Engineer: The target is a Dabb family protein from a Bacteroidota bacterium.

Target sequence: MIHHLPEVKKEFLKELTQFIDQVDEIKKVHIGPPADTDREVIDNTYSYNLLLTFESKKEHDIYQEHPAHKKFIENASSLWSKVLVYDSVKK

Starting binder: MRVEVTAGSLPDASRQAYEAAQQERARLQDEYGDDVLVPVQIEVEFDPDTDTARATLNFDVERVEPGSEYIAGATYELDADDDG

Backbone model:
């Protein structure tokens, strides 16, 4: 079967939302394509940007070790050609 | 601190990268204490020059205030073929 980008996007979002729905510790979710901006400093080469917020380190650690997170990586990593991860803390 | 991992496929490299990040984060938190954040940047990409998938991990250590809000961030470039 030959894969088109809309079908790959649909499957990826299915896996992503299934994972997110299983992690009660997530406070806030953002999933979106790159904004309609195009300047030299902007990286708009990705399909989806994901941001998950957690009330503290405890909730983040639970998310990090969560079986749903591990399963998402197992099921979805064949769908991406590149992934960039950048965890941070609110100052 | 920078770590590189290679594997025969993007799924294998991705799995190894996430596992390495968890291990290194745990090691650094054990070394520096529970009040440190280990920001992790992971990039996984296929390298056509070596016909392998490569993951690059960058780690940093930062002291944070107790109860600071954490953010997990990622971007995904999806692998699709327009003629199928």
């Amino acid at each position: 079967m030959i894969h088109h980008l809309p079908e790959v996007k649909k499957e990826f979002l299915k896996e992503l939302t299934q994972f997110i729905d299983q992690v009660d510790e997530i406070k806030k979710v953002h999933i979106g394509p790159p904004a309609d901006t195009d300047r030299e400093v902007i990286d708009n080469t990705y399909s989806y940007n994901l941001l998950l917020t957690f009330e503290s380190k405890k909730e983040h650690d639970i998310y990090q070790e969560h079986p749903a997170h591990k399963k998402f990586i197992e099921n979805a990593s064949s769908l991406w050609s590149k992934v960039l991860v950048y965890d941070s803390v609110k100052k | 601190m920078r770590v590189e991992v290679t594997a025969g496929s993007l799924p294998d490299a991705s799995r190894q990268a996430y596992e390495a990040a968890q291990q290194e984060r745990a090691r650094l938190q054990d070394e520096y204490g529970d009040d440190v954040l280990v920001p992790v940047q992971i990039e996984v990409e296929f390298d056509p020059d070596t016909d392998t998938a490569r993951a690059t991990l960058n780690f940093d250590v930062e002291r944070v205030e107790p109860g600071s809000e954490y953010i997990a961030g990622a971007t995904y470039e999806l692998d699709a073929d327009d003629d199928g």

Every structure and effect on binding here is computed rather than measured.

For the first trial, tell me plainly whether G73→N in the binder helps or harms binding.

Analyst: Neither, really, by the prediction. This position in the binder's fourth strand pairs with target Y86 through the backbone. Asparagine keeps that pairing, hydrogen-bonds to target N49 and the L50 backbone, and touches L51, while binder Q22 loses target Q64. The starting design remains the parent, on which the next mutation is made.

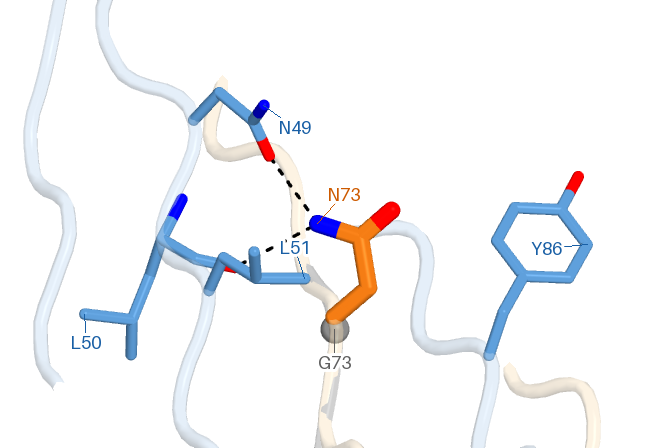
G73→N, with the old residue in gray, the new side chain in orange and target N49, L50, L51 and Y86 in blue. Here and below, any dashes link polar atoms that lie close in one sampled model; the text counts only contacts that most of the models share.

Engineer: Would you expect P11→R to help this binder engage the target?

Analyst: No, predicted engagement seems unaffected. The proline, in the binder's first helix, rests against target S77 and S78. Arginine exchanges those contacts for a hydrogen bond to the target E74 backbone, apparently an even trade. The parent stays.

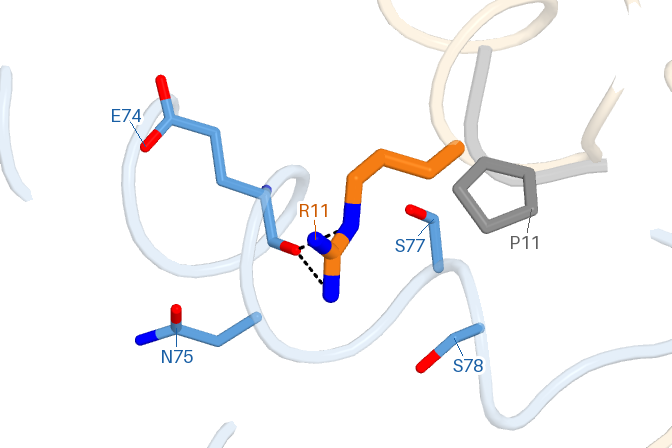
P11→R beside target E74, N75, S77 and S78.

Engineer: Is the D83→N variant going to bind the target worse?

Analyst: No, about equally in the model. This binder loop aspartate only grazes target I2 and H4, and asparagine makes no lasting contact, so the charge probably matters little. The parent keeps aspartate.

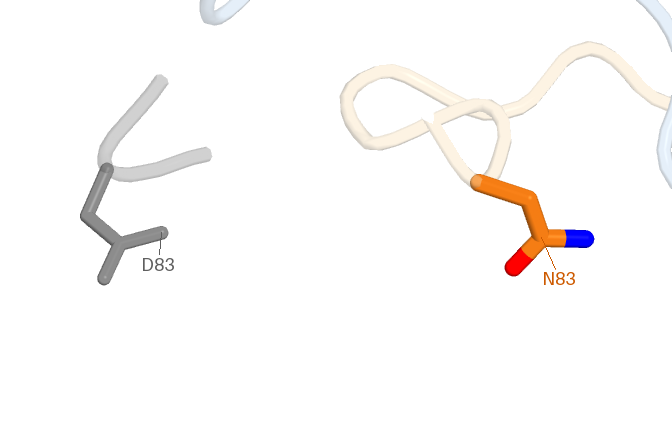
D83→N, with the old binder laid onto the new pose and no target residue close enough to draw.

Engineer: Would I71→V + L78→N strengthen how the binder grips the target?

Analyst: No, predicted binding stays roughly where it was, and neither is kept. Both sit in the fourth strand. Valine preserves the backbone pairing with target S88. Asparagine still lies against target V8, K9 and F12, losing Y48 and W80 but adding hydrogen bonds to S47 and the L79 backbone. Those bonds may offset the lost hydrophobic contact.

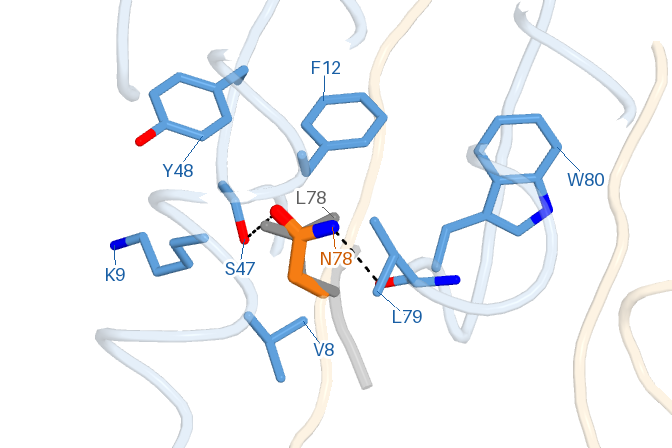
L78→N among target V8, K9, F12, S47, Y48, L79 and W80.

Engineer: Tell me plainly whether L37→F helps or harms binding.

Analyst: It helps, according to the prediction. Leucine in this binder loop reaches only target V89, whereas phenylalanine lies along D87, S88 and V89. The broad ring probably covers more of that target strand. Elsewhere, the binder's D34 backbone bonds to target K57, and binder E45 meets target K82. This variant becomes the parent.

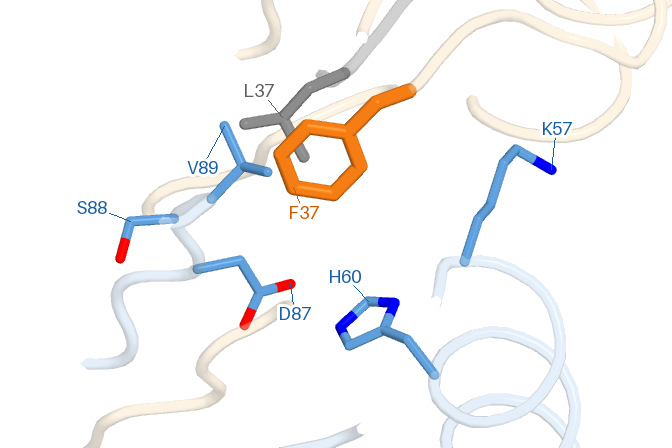
L37→F near target K57, H60, D87, S88 and V89.

Engineer: Would you expect P11→R + S68→A to help engagement?

Analyst: No, it looks unaffected in the model. Arginine again swaps target S77 and S78 for the E74 backbone. Binder loop position 68 only skims the target around E55 and K90, with or without its hydroxyl. Neither mutation carries forward.

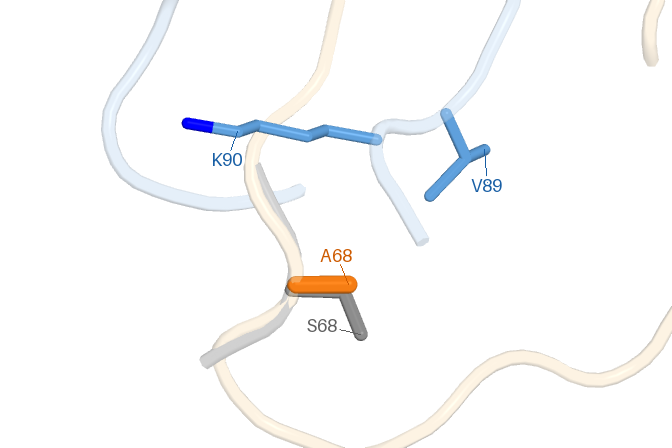
S68→A beside target V89 and K90.

Engineer: Is the G73→L + E77→D variant going to bind worse?

Analyst: No, it is predicted to bind about equally, so the parent stands. Leucine adds side-chain contact with target Y86, and the shorter aspartate keeps glutamate's contacts with target S81 and K82. Both strand positions retain their backbone pairing, which may matter more than their side chains.

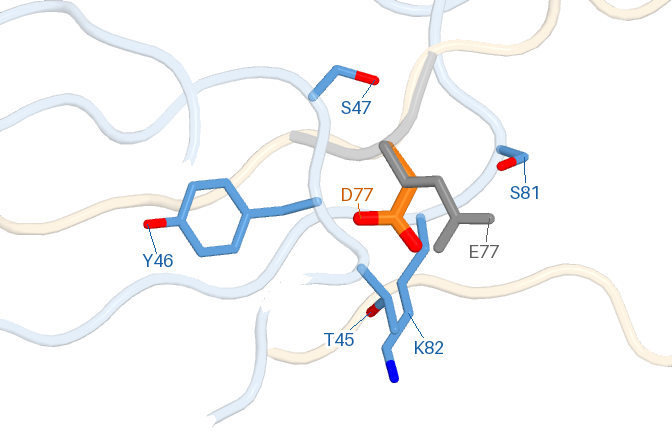
E77→D near target T45, Y46, S47, S81 and K82.

Engineer: Would D83→Y strengthen the grip?

Analyst: No, computed binding hardly moves. Where aspartate brushes target H4, tyrosine settles against I2, H4 and L5, while binder D34 loses its bond to target K57. Contact so near the chain ends may be too mobile to add much. The parent is unchanged.

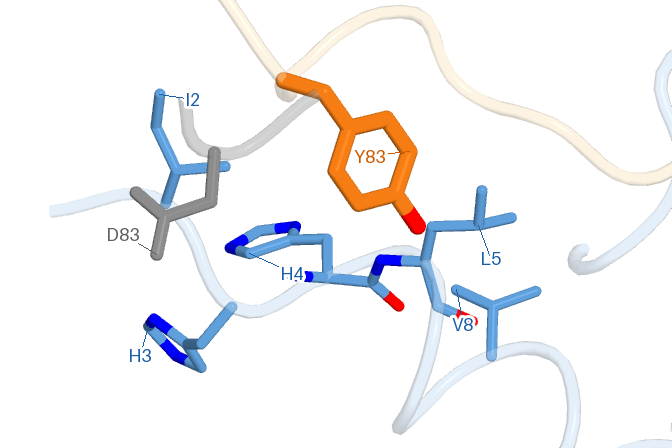
D83→Y near target I2, H4 and L5, with the old binder laid onto the new pose.

Engineer: Plainly, does Y76→M help or harm binding?

Analyst: Neither, the model suggests. This fourth-strand tyrosine sits among hydrophobic target residues F12, L50, F72, W80 and V83. Methionine loses F72 and W80 but keeps the others, along with backbone bonds to target S47 and Y48. A flexible nonpolar chain seems an adequate substitute, though the parent keeps tyrosine.

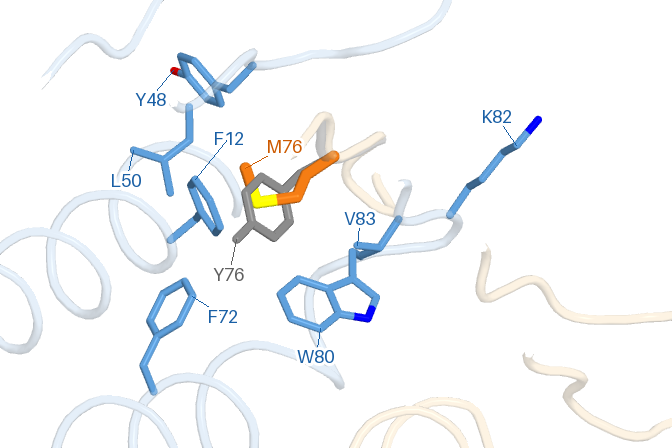
Y76→M among target F12, L50, F72, W80 and V83.

Engineer: Would you expect L78→I to help the binder engage?

Analyst: No, predicted engagement is much the same, and leucine stays. Isoleucine holds target V8, K9, F12, S47 and Y48, but both it and binder S14 lose contact with target W80. That patch appears to tolerate a change in branching.

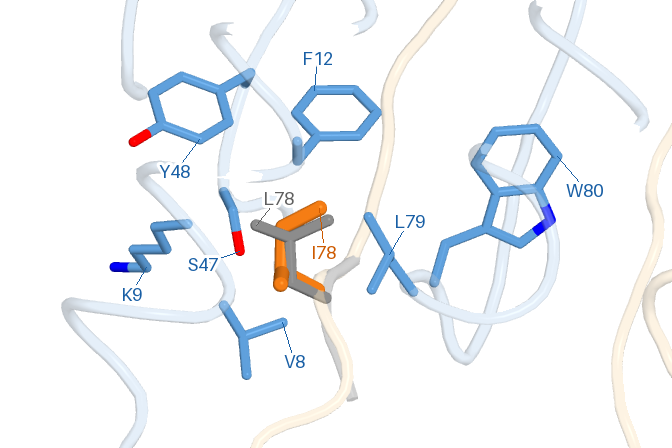
L78→I among target V8, K9, F12, S47, Y48 and W80.

Engineer: Is the E77→W variant going to bind worse?

Analyst: No, about equally, as modelled. Tryptophan keeps the bonds to target S81 and K82, spreads over T45 and Y46, and hydrogen-bonds to T45. Meanwhile binder S14 loses target W80 and binder A74 loses target V85, so gains and losses may cancel. It isn't kept.

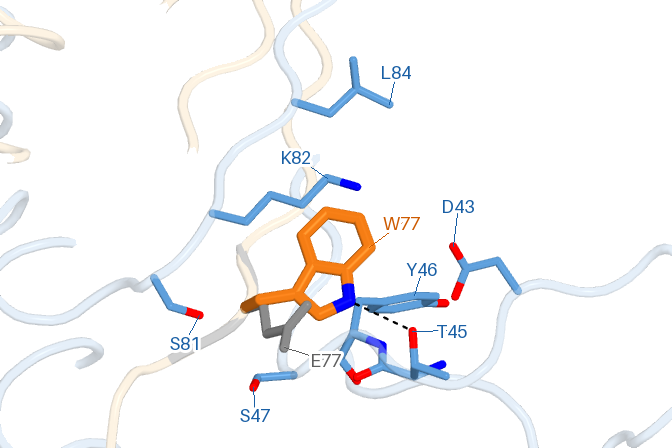
E77→W beside target T45, Y46, S81 and K82.

Engineer: Would Y76→F strengthen the binder's hold?

Analyst: No, predicted binding stays about level, and the parent stands. Phenylalanine makes the same contacts as tyrosine throughout the target's hydrophobic pocket, which suggests the hydroxyl contributes little.

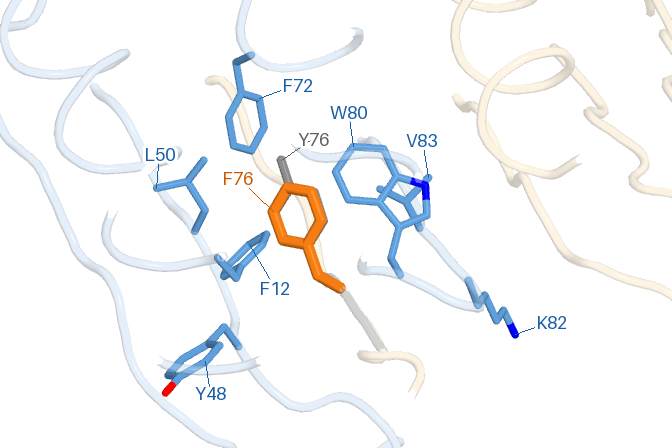
Y76→F among target F12, L50, F72, W80 and V83.

Engineer: Tell me plainly whether A72→I helps or harms binding.

Analyst: It helps, and the predicted gain is large. This fourth-strand alanine pairs with the target L52 backbone and touches Y63. Isoleucine keeps both and also reaches target F54 and H60. It probably fills space that a methyl group leaves empty among those rings, and its β-branched shape suits a strand. Binder V40 and F46 also gain backbone hydrogen bonds, to target D87 and S81 respectively. This is now the parent.

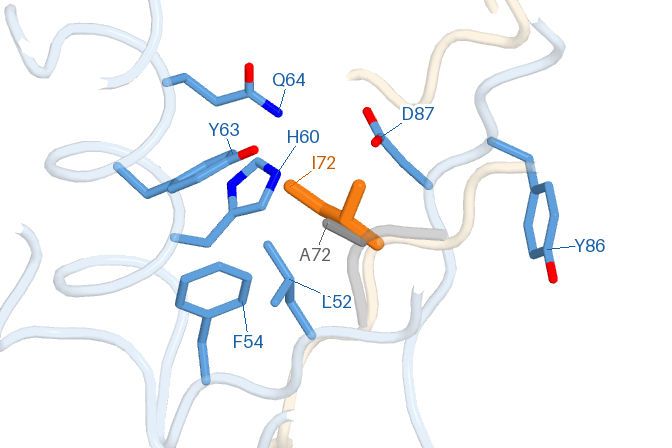
A72→I among target L52, F54, H60 and Y63.

Engineer: On this parent, would you expect G73→N to help engagement?

Analyst: No, it again seems unaffected in the prediction. Asparagine adds a hydrogen bond to target N49 and contact with L51 to glycine's backbone pairing. Burying an amide costs it bonds to water, which may cancel the benefit. Glycine stays.

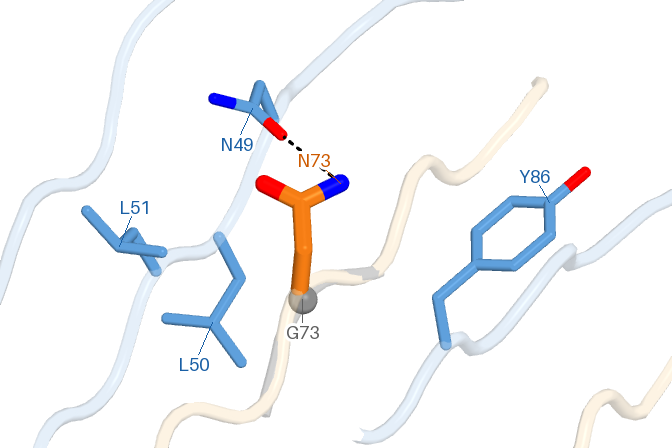
G73→N beside target N49, L50, L51 and Y86.

Engineer: Is the L10→I + Y76→F variant going to bind worse?

Analyst: No, it is predicted to bind better, and both mutations enter the parent. In the first helix, binder position 10 shifts from target S77 and W80 to W80 and S81, and binder S14 regains its hydrogen bond to W80. Phenylalanine keeps tyrosine's contacts. Y76→F alone is neutral on an earlier parent, which hints at a better-seated helix, but L10→I has no trial of its own, so the gain belongs to the pair.

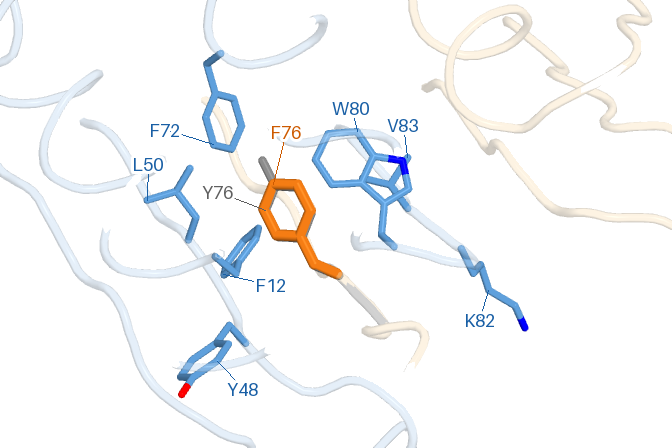
Y76→F surrounded by target F12, L50, F72, W80 and V83.

Engineer: Would E45→K + V64→S strengthen the grip?

Analyst: No, computed binding stays roughly where it was. Binder position 45, in the second strand, touches target K82 with either charge, so charge pairing seems unimportant there. Binder loop position 64 touches target K57 as valine or serine. Neither mutation is kept.

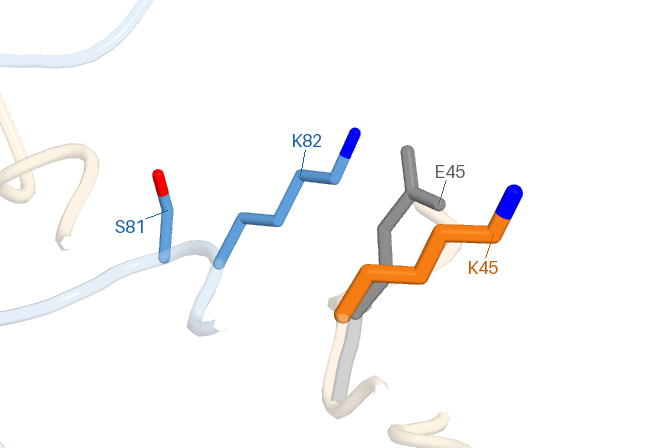
E45→K beside target S81 and K82.

Engineer: Put plainly, does D79→H help or harm binding?

Analyst: Neither, really, in the model. This binder loop residue keeps its backbone pairing with target L79 and its contacts with W80 and S81. Histidine also leans on L79, apparently to little effect, so the parent stays.

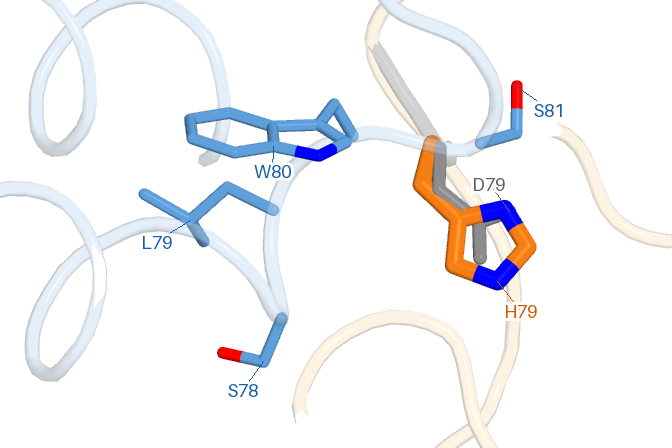
D79→H near target S78, L79, W80 and S81.

Engineer: Would you expect Y70→L to help the binder engage the target?

Analyst: No, predicted engagement is about the same. Leucine preserves this fourth-strand position's backbone pairing with target F54 and its contacts with S56, K57 and V89, and adds H60. The aromatic ring seems dispensable, though the parent retains it.

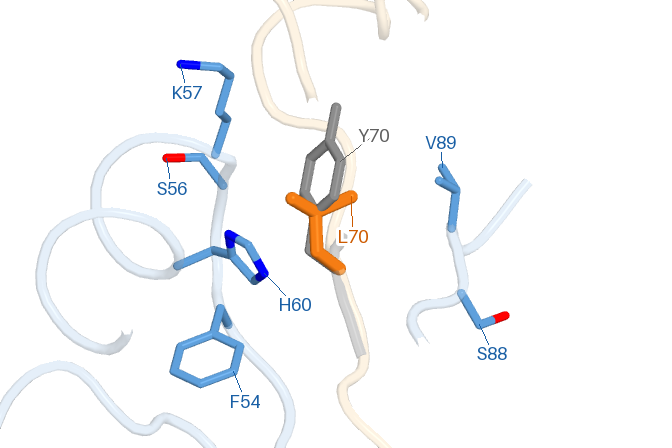
Y70→L among target F54, S56, K57, H60 and V89.

Engineer: Is the I72→Q variant going to bind the target worse?

Analyst: Yes, worse, by the prediction. Glutamine hydrogen-bonds to target Y63 and D87 and touches V85, but gives up isoleucine's contacts with F54 and H60. Binder F37 loses target H60 too. New polar bonds apparently can't replace nonpolar packing here, which fits alanine also missing F54 and H60 and trailing isoleucine. The parent keeps I72.

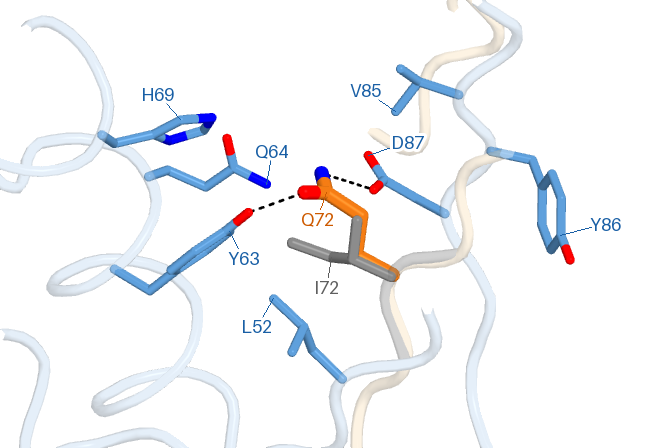
I72→Q among target L52, Y63, V85 and D87.

Engineer: Which design is best overall?

Analyst: The one carrying L10→I + L37→F + A72→I + Y76→F. It is predicted to bind far better than the start, and its interface is modelled with confidence.

Final sequence: MRVEVTAGSIPDASRQAYEAAQQERARLQDEYGDDVFVPVQIEVEFDPDTDTARATLNFDVERVEPGSEYIIGATFELDADDDG

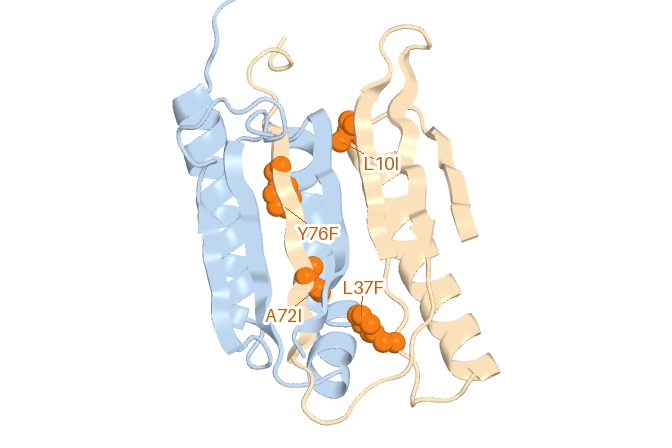
The final complex, with the target pale blue, the binder pale orange and side chains that differ from the start as orange spheres.

Engineer: What does this target want from a binder?

Analyst: The predictions favor extensive backbone pairing with well-placed hydrophobic side chains. Binder residues 69 to 77 run between the target strands spanning S47 to F54 and S81 to K90, while binder V40, I42 and V44 pair with target D87, V85 and V83.

On that framework, the clearest preference is at binder position 72, for a branched nonpolar residue like isoleucine that reaches target F54, H60 and Y63. Binder position 37 favors an aromatic ring against target D87 and V89. Binder I10, against target W80 and S81, is favored together with F76 in the pocket around target F12, L50 and V83, although that pocket also accepts tyrosine or methionine.

The predictions argue against a small residue like alanine or a polar one like glutamine at binder position 72. They also argue against chasing contacts for their own sake, since extra ones at binder positions 73, 77, 79 and 83 leave expected binding about the same.